Biochemist: A phenylalanine sits in a loop of our target, a DUF5622 domain-containing protein from Desulfurococcaceae, with a nanobody modelled against it.

The target sequence is MGLKHGKYVYVDRLDGSYVKVRVLNIRFHKKTEEKIDVTNPTRYIVTGTVVSKPPARAIVISIEALPEEVRNLVRSV

The starting nanobody is DVQLVESGGGLVQAGGSLGLSCAASGTIFSFLDVGWYRQAPGKQREMVATSSSGGSTNYADSAKGRFTISRDNAKNTVYLQMNSLKPEDTAVYYCNYRLSVSGGYGDDYWGQGTQVTVSS

The two are predicted to dock like this:
Amino acid sequence: MGLKHGKYVYVDRLDGSYVKVRVLNIRFHKKTEEKIDVTNPTRYIVTGTVVSKPPARAIVISIEALPEEVRNLVRSV
Amino acid sequence: DVQLVESGGGLVQAGGSLGLSCAASGTIFSFLDVGWYRQAPGKQREMVATSSSGGSTNYADSAKGRFTISRDNAKNTVYLQMNSLKPEDTAVYYCNYRLSVSGGYGDDYWGQGTQVTVSS
């Protein structure tokens, strides 16, 4: 499993905790000329890192914006 | 990136309705918080309605019950349906797309603005 272009985000579990997740082959803050299918669960690597406060300026995404399979993984860590 | 807001603004009599739309670029639209803001001459820009990436909506008190924000992630578009318009709704309306970050807001993008004028 090779890591290509990807960004770490912190997923808000809506209970005061956040899970660090890597989103593969995505670029934030840039015009996207390709269709990138963020509904595909294989685009996500859910880490075991859980924090109560993400690092300053870290990208935060609501758990509810993720595909269902990814949401289940994020809940279980 | 700057998003174009399709025409929905204009002149309407009090009690009337208008629908606004604003398309965003990119397939990460579903990760974004989106919203509508307005600014009347001599006043500060104020929030009208927001739709979080998680599906939550929030409305300014002045908009509740009259305005409805919606989003279509497949079209990367946010809408504002405005009903029962009043002269005090007269303003330039802006769409905003925003990436959330810890401790504040990340980069955001604003539409060009569309004039809404409500006559009595």

Structural biologist: That residue is the target's F28, numbering each chain sequentially rather than by an antibody scheme. The nanobody's CDR1 lies against it and nearby hydrophobic residues, while CDR3 follows the target from P54 to V60. All structures here, and all verdicts on binding, are computed rather than measured.

Biochemist: Is predicted binding diminished in a nanobody mutant with F to L at position 31, S to D at 53 and S to T at 100?

Structural biologist: Yes, it is diminished. In the parent sequence, F31 of CDR1 rests on the target's I26, F28, V38, Y44 and I61. S53 in CDR2 only grazes the target, and S100 in CDR3 makes a backbone hydrogen bond with target V60. Leucine may underfill the hydrophobic patch, but the mutant has no reliable pose to confirm that.

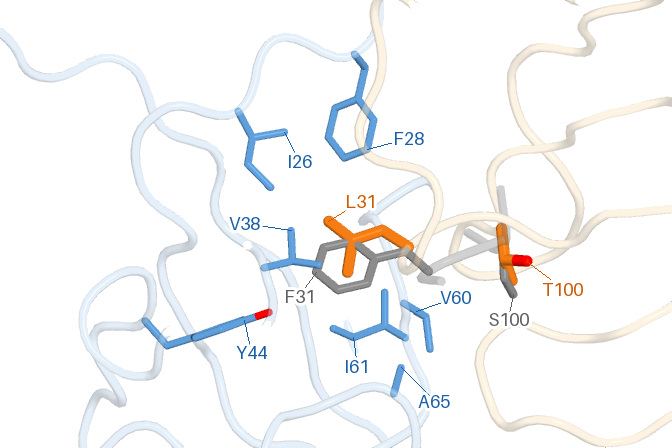
F to L at 31 and S to T at 100 near target F28, Y44 and V60, with old side chains gray, new ones orange and target residues blue. Dashes in these pictures mark polar contacts in a single prediction; the text goes by what most predictions agree on, which may be fewer bonds.

Biochemist: Can a mutant with G to S at position 54, S to E at 102 and Y to D at 109 out-bind the parent sequence?

Structural biologist: No, the prediction is a tie. In CDR3, E102 loses serine's hydrogen bond to the target's P54 backbone, but lies along K53 through A56 and keeps the backbone bonds to R57 and A58. Position 54, in CDR2, stays peripheral, and 109 loses a faint touch on target H29. The parent sequence stays.

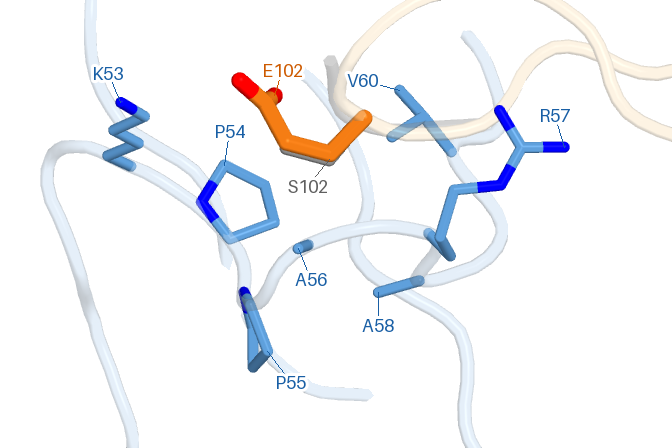
S to E at 102 beside target K53 through A58.

Biochemist: Do G to Y at position 54, V to Q at 101 and S to M at 102 reduce predicted affinity?

Structural biologist: Yes, sharply, and no dependable pose emerges. The parent's V101, in CDR3, packs against target R57, A58 and I59, and S102 grips the same loop. Disturbing both could loosen it, though the bulky tyrosine at 54 could also be responsible.

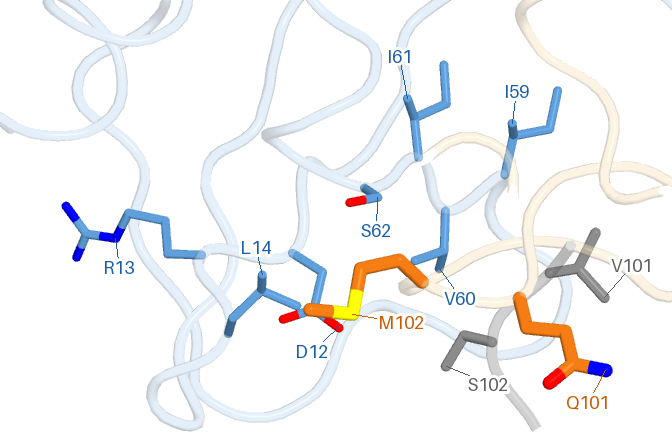
V to Q at 101 and S to M at 102, laid onto the earlier pose, near target I59 through S62.

Biochemist: Is F to Y at position 31, with G to L at 54 and V to F at 101, a gain-of-affinity combination?

Structural biologist: No, predicted affinity falls steeply. The substitutions add a hydroxyl at the hydrophobic patch and bulk at two other sites. Crowding is conceivable, but the mutant cannot be placed with confidence.

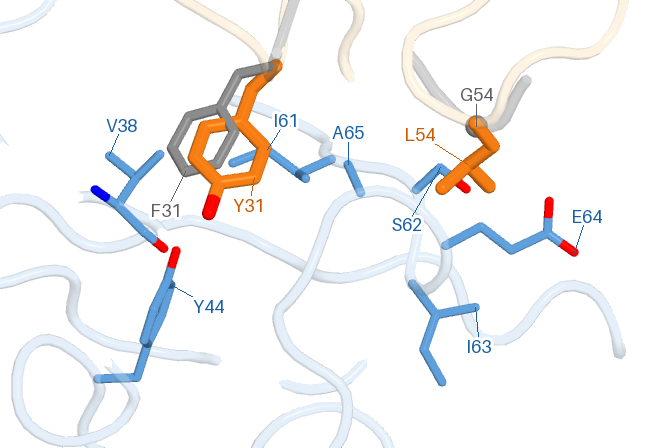
F to Y at 31 and G to L at 54, laid onto the earlier pose, near target Y44, I61 and E64.

Biochemist: Evaluate T to W at position 27, S to F at 53 and S to V at 100.

Structural biologist: Computed affinity decreases greatly. The parent's T27, in CDR1, touches target K35 and I36 and hydrogen-bonds to the I36 backbone. Tryptophan lacks that small hydroxyl group, which may matter, but without a trustworthy pose I cannot separate the substitutions.

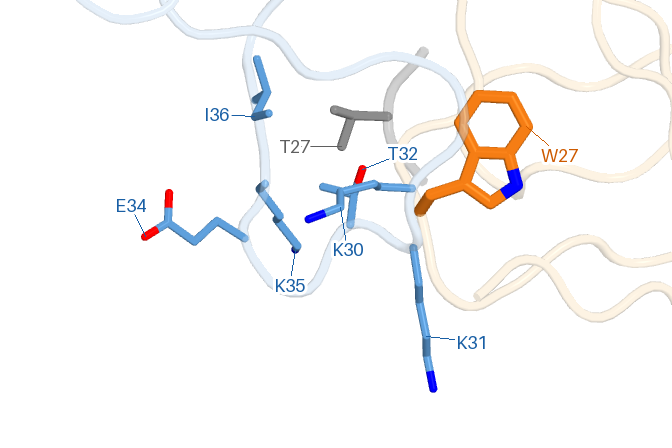
T to W at 27, laid onto the earlier pose, near target K35 and I36.

Biochemist: Is predicted binding diminished with S to W at position 30, F to Y at 31 and S to I at 100?

Structural biologist: Yes, and the pose becomes uncertain. The parent's S30 in CDR1 just brushes target V38 and A65, so tryptophan is a large addition beside the altered 31. Mutants with threonine, valine or isoleucine at 100 all lose, hinting that beta branching is unwelcome, though none changes 100 alone.

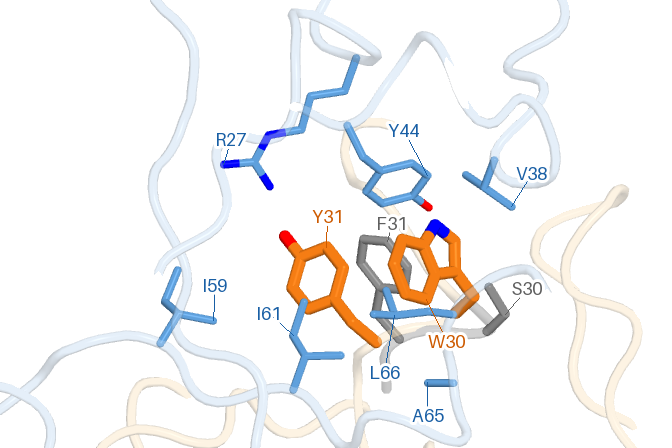
S to W at 30 and F to Y at 31 near target V38, Y44 and A65.

Biochemist: Can S to V at position 102, G to R at 103 and G to S at 106 beat the parent sequence?

Structural biologist: No, the mutant is predicted to fall far short, with no convincing pose. Both CDR3 glycines make little or no contact, but they may let the loop bend so that 102 meets the target.

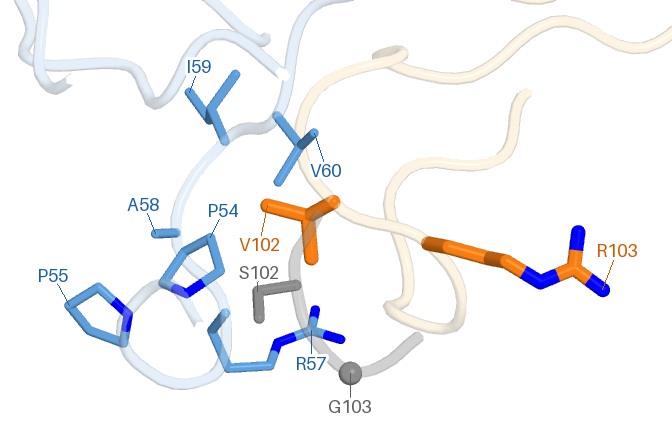
S to V at 102 and G to R at 103, laid onto the earlier pose, near target P54 and R57.

Biochemist: Do T to Q at position 27, I to P at 28 and Y to D at 105 reduce modelled affinity?

Structural biologist: Yes, severely. The parent's I28 packs against target I26 and F28, and Y105 in CDR3 makes a backbone hydrogen bond to target R57. Proline could distort CDR1, but the pose is too uncertain to assign blame.

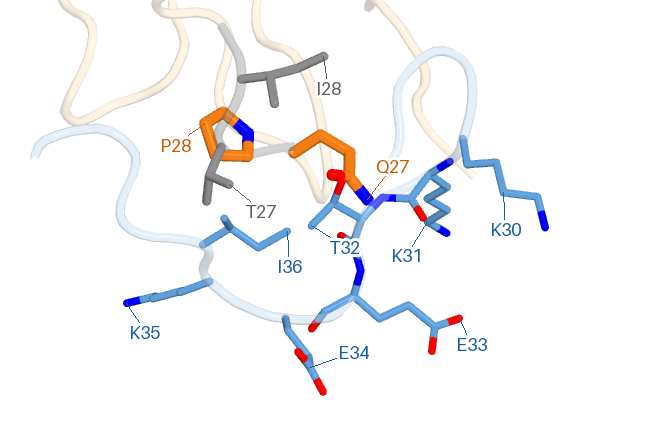
T to Q at 27 and I to P at 28, laid onto the earlier pose, near target K30 through I36.

Biochemist: Is L to I at position 99 a gain-of-affinity substitution?

Structural biologist: No, predicted affinity is about unchanged. This CDR3 residue keeps target I59 but lets go of F28, so that second contact seems dispensable. Leucine stays.

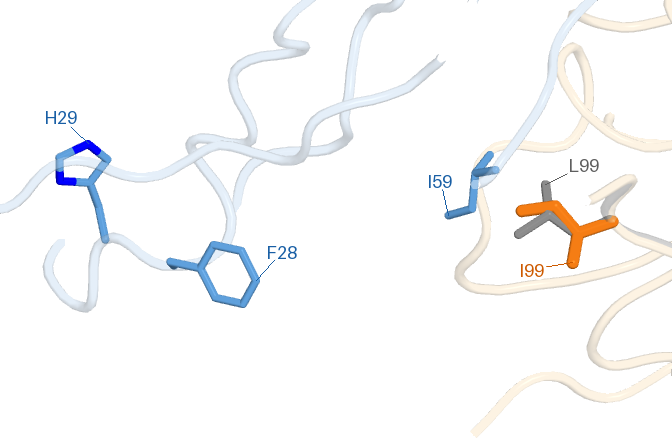
L to I at 99 beside target F28 and I59.

Biochemist: Evaluate the effect of V to R at position 101.

Structural biologist: Predicted affinity increases greatly. Arginine keeps valine's packing on target R57, A58 and I59 and adds a hydrogen bond to the R57 backbone. The nanobody's Y105 also settles against R57. The likely advantage is a long nonpolar stem whose polar tip can reach a backbone carbonyl. This mutant becomes the parent sequence.

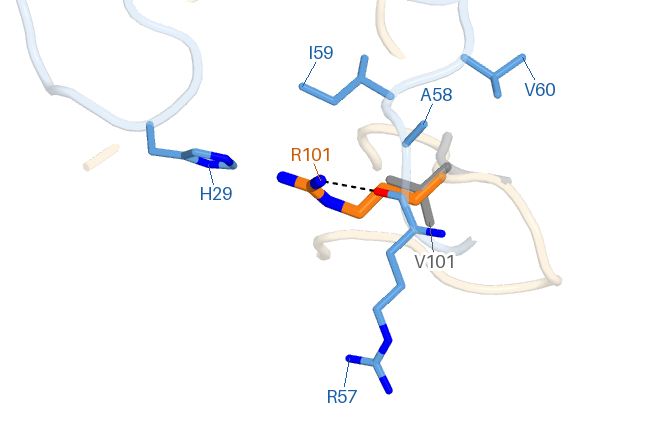
V to R at 101 beside target R57, A58 and I59.

Biochemist: Is predicted binding diminished with F to N at position 31, S to T at 53 and L to M at 99?

Structural biologist: Yes, heavily, leaving no credible pose. Small, polar asparagine seems a poor replacement for a ring lying on target F28, V38, Y44 and I61, although the other substitutions may contribute.

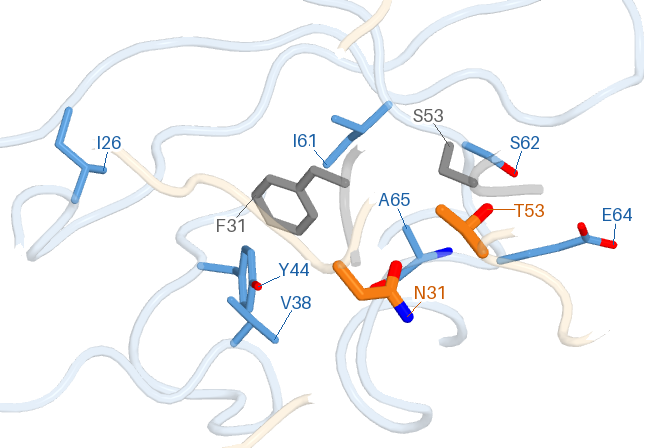
F to N at 31 and S to T at 53 near target V38, Y44 and S62.

Biochemist: Can F to W at position 31, S to Y at 100 and Y to F at 109 out-bind the parent sequence?

Structural biologist: No, they tie in the predictions. W31 extends to target V9, V23 and I26 and hydrogen-bonds to Y44, while Y100 keeps the backbone bond and leans on target V60. However, 109 loses a hydrogen bond to target H29, and the nanobody's I28 leaves target I26. Gains and losses may cancel, and nothing carries forward.

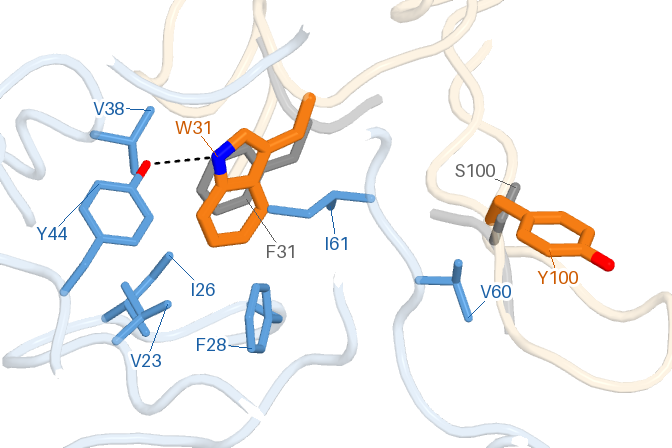
F to W at 31 and S to Y at 100 near target V23, Y44 and V60.

Biochemist: Does S to I at position 102 reduce predicted affinity?

Structural biologist: Yes, it does. Isoleucine keeps the backbone bonds and packs on target Y18, P54, A58 and V60, but gives up the hydrogen bond to P54. The earlier glutamate mutant loses that bond and still ties, so contacts don't fully explain the drop.

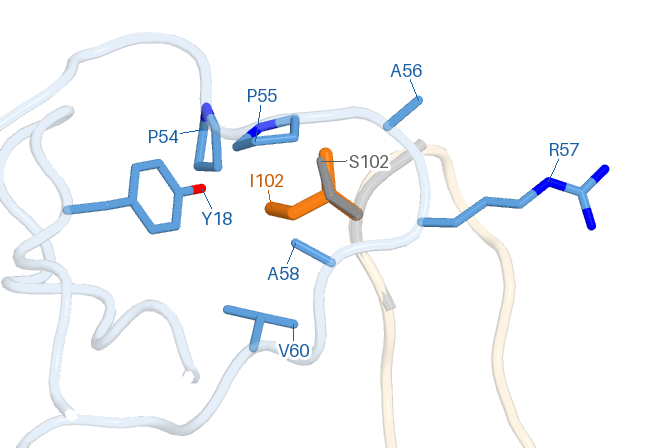
S to I at 102 among target Y18, P54, A58 and V60.

Biochemist: Is F to W at position 31, with S to N at 100 and S to I at 102, a gain-of-affinity combination?

Structural biologist: Yes, predicted affinity improves. W31 adds target V23 and the hydrogen bond to Y44, suggesting that indole suits a hydrophobic patch with a polar partner. N100 keeps the backbone bond to V60, and I102 now also reaches target P55 and A56. Since isoleucine alone loses, its value seems to depend on its companions. All three enter the parent sequence.

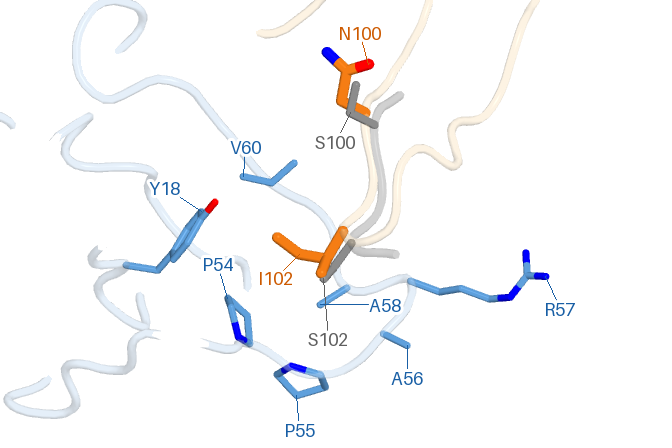
S to N at 100 and S to I at 102 near target Y18 and P54 through V60.

Biochemist: Evaluate Y to F at position 105.

Structural biologist: There is no discernible effect on predicted affinity. Either ring packs against target R57, so the hydroxyl appears to add nothing here. The parent sequence keeps tyrosine.

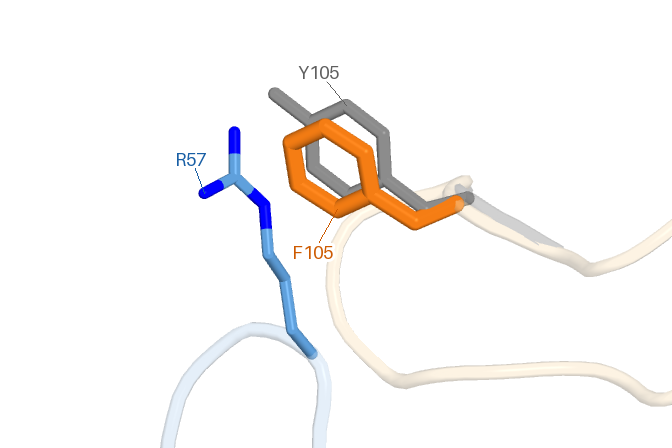
Y to F at 105 beside target R57.

Biochemist: Is predicted binding diminished with G to S at position 26, Y to F at 105 and G to A at 106?

Structural biologist: No, it is enhanced. F105 still rests on target R57, and neither S26 in CDR1 nor A106 in CDR3 makes steady contact. Replacing glycines may stiffen the loops, but the contacts don't show why it wins. This becomes the parent sequence.

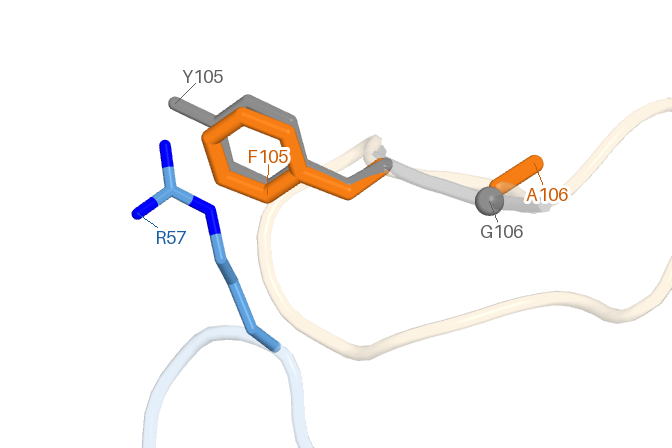
Y to F at 105 and G to A at 106 near target R57.

Biochemist: Can F to Y at position 105 out-bind that parent sequence?

Structural biologist: No, it is predicted to fall far short. The ring leaves target R57, the nanobody's I102 loses target Y18, P55 and A58, and R101 comes close to the like charge of R57. The two rings are interchangeable with glycines at 26 and 106, so perhaps the altered loops cannot accommodate the hydroxyl. Phenylalanine stays.

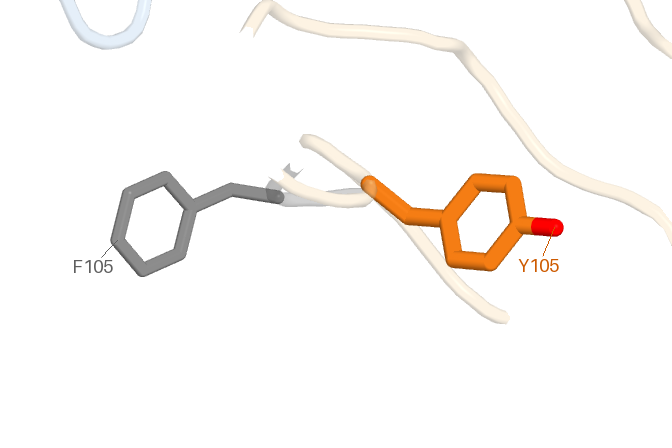
F to Y at 105, with the old binder laid onto the new pose and no target residue close enough to draw.

Biochemist: Which design comes out best overall?

Structural biologist: The one carrying S26, W31, N100, R101, I102, F105 and A106. It is predicted to bind far better than the start, with a confidently modelled interface.

Its sequence is DVQLVESGGGLVQAGGSLGLSCAASSTIFSWLDVGWYRQAPGKQREMVATSSSGGSTNYADSAKGRFTISRDNAKNTVYLQMNSLKPEDTAVYYCNYRLNRIGGFADDYWGQGTQVTVSS

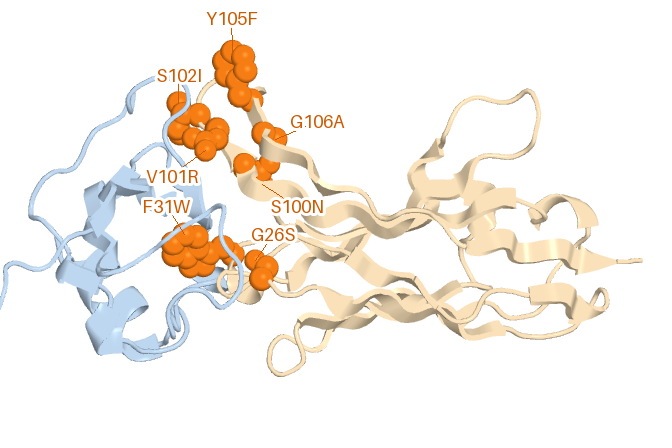
The whole final complex, with the target pale blue, the nanobody pale orange and side chains that differ from the start as orange spheres.

Biochemist: What does this target want from a binder?

Structural biologist: The predictions favor a large aromatic at nanobody position 31, on the target patch around F28, V38, Y44 and I61, with tryptophan also bonding to Y44. Beside it, T27 meets target I36, and I28 covers target I26 and F28.

In CDR3, they favor leucine or isoleucine at 99 against target I59, and backbone bonds from 100 and 102 to target V60, R57 and A58. Arginine at 101 is the clearest single gain. Isoleucine at 102 is favored only alongside W31 and N100, and 105 needs phenylalanine against target R57 once S26 and A106 are present.

Avoid tyrosine at 105 in that setting. More tentatively, since they only appear in combinations, avoid leucine, asparagine or tyrosine at 31, beta branching at 100, proline at 28, and bulky side chains at 27, 30, 53 and 54.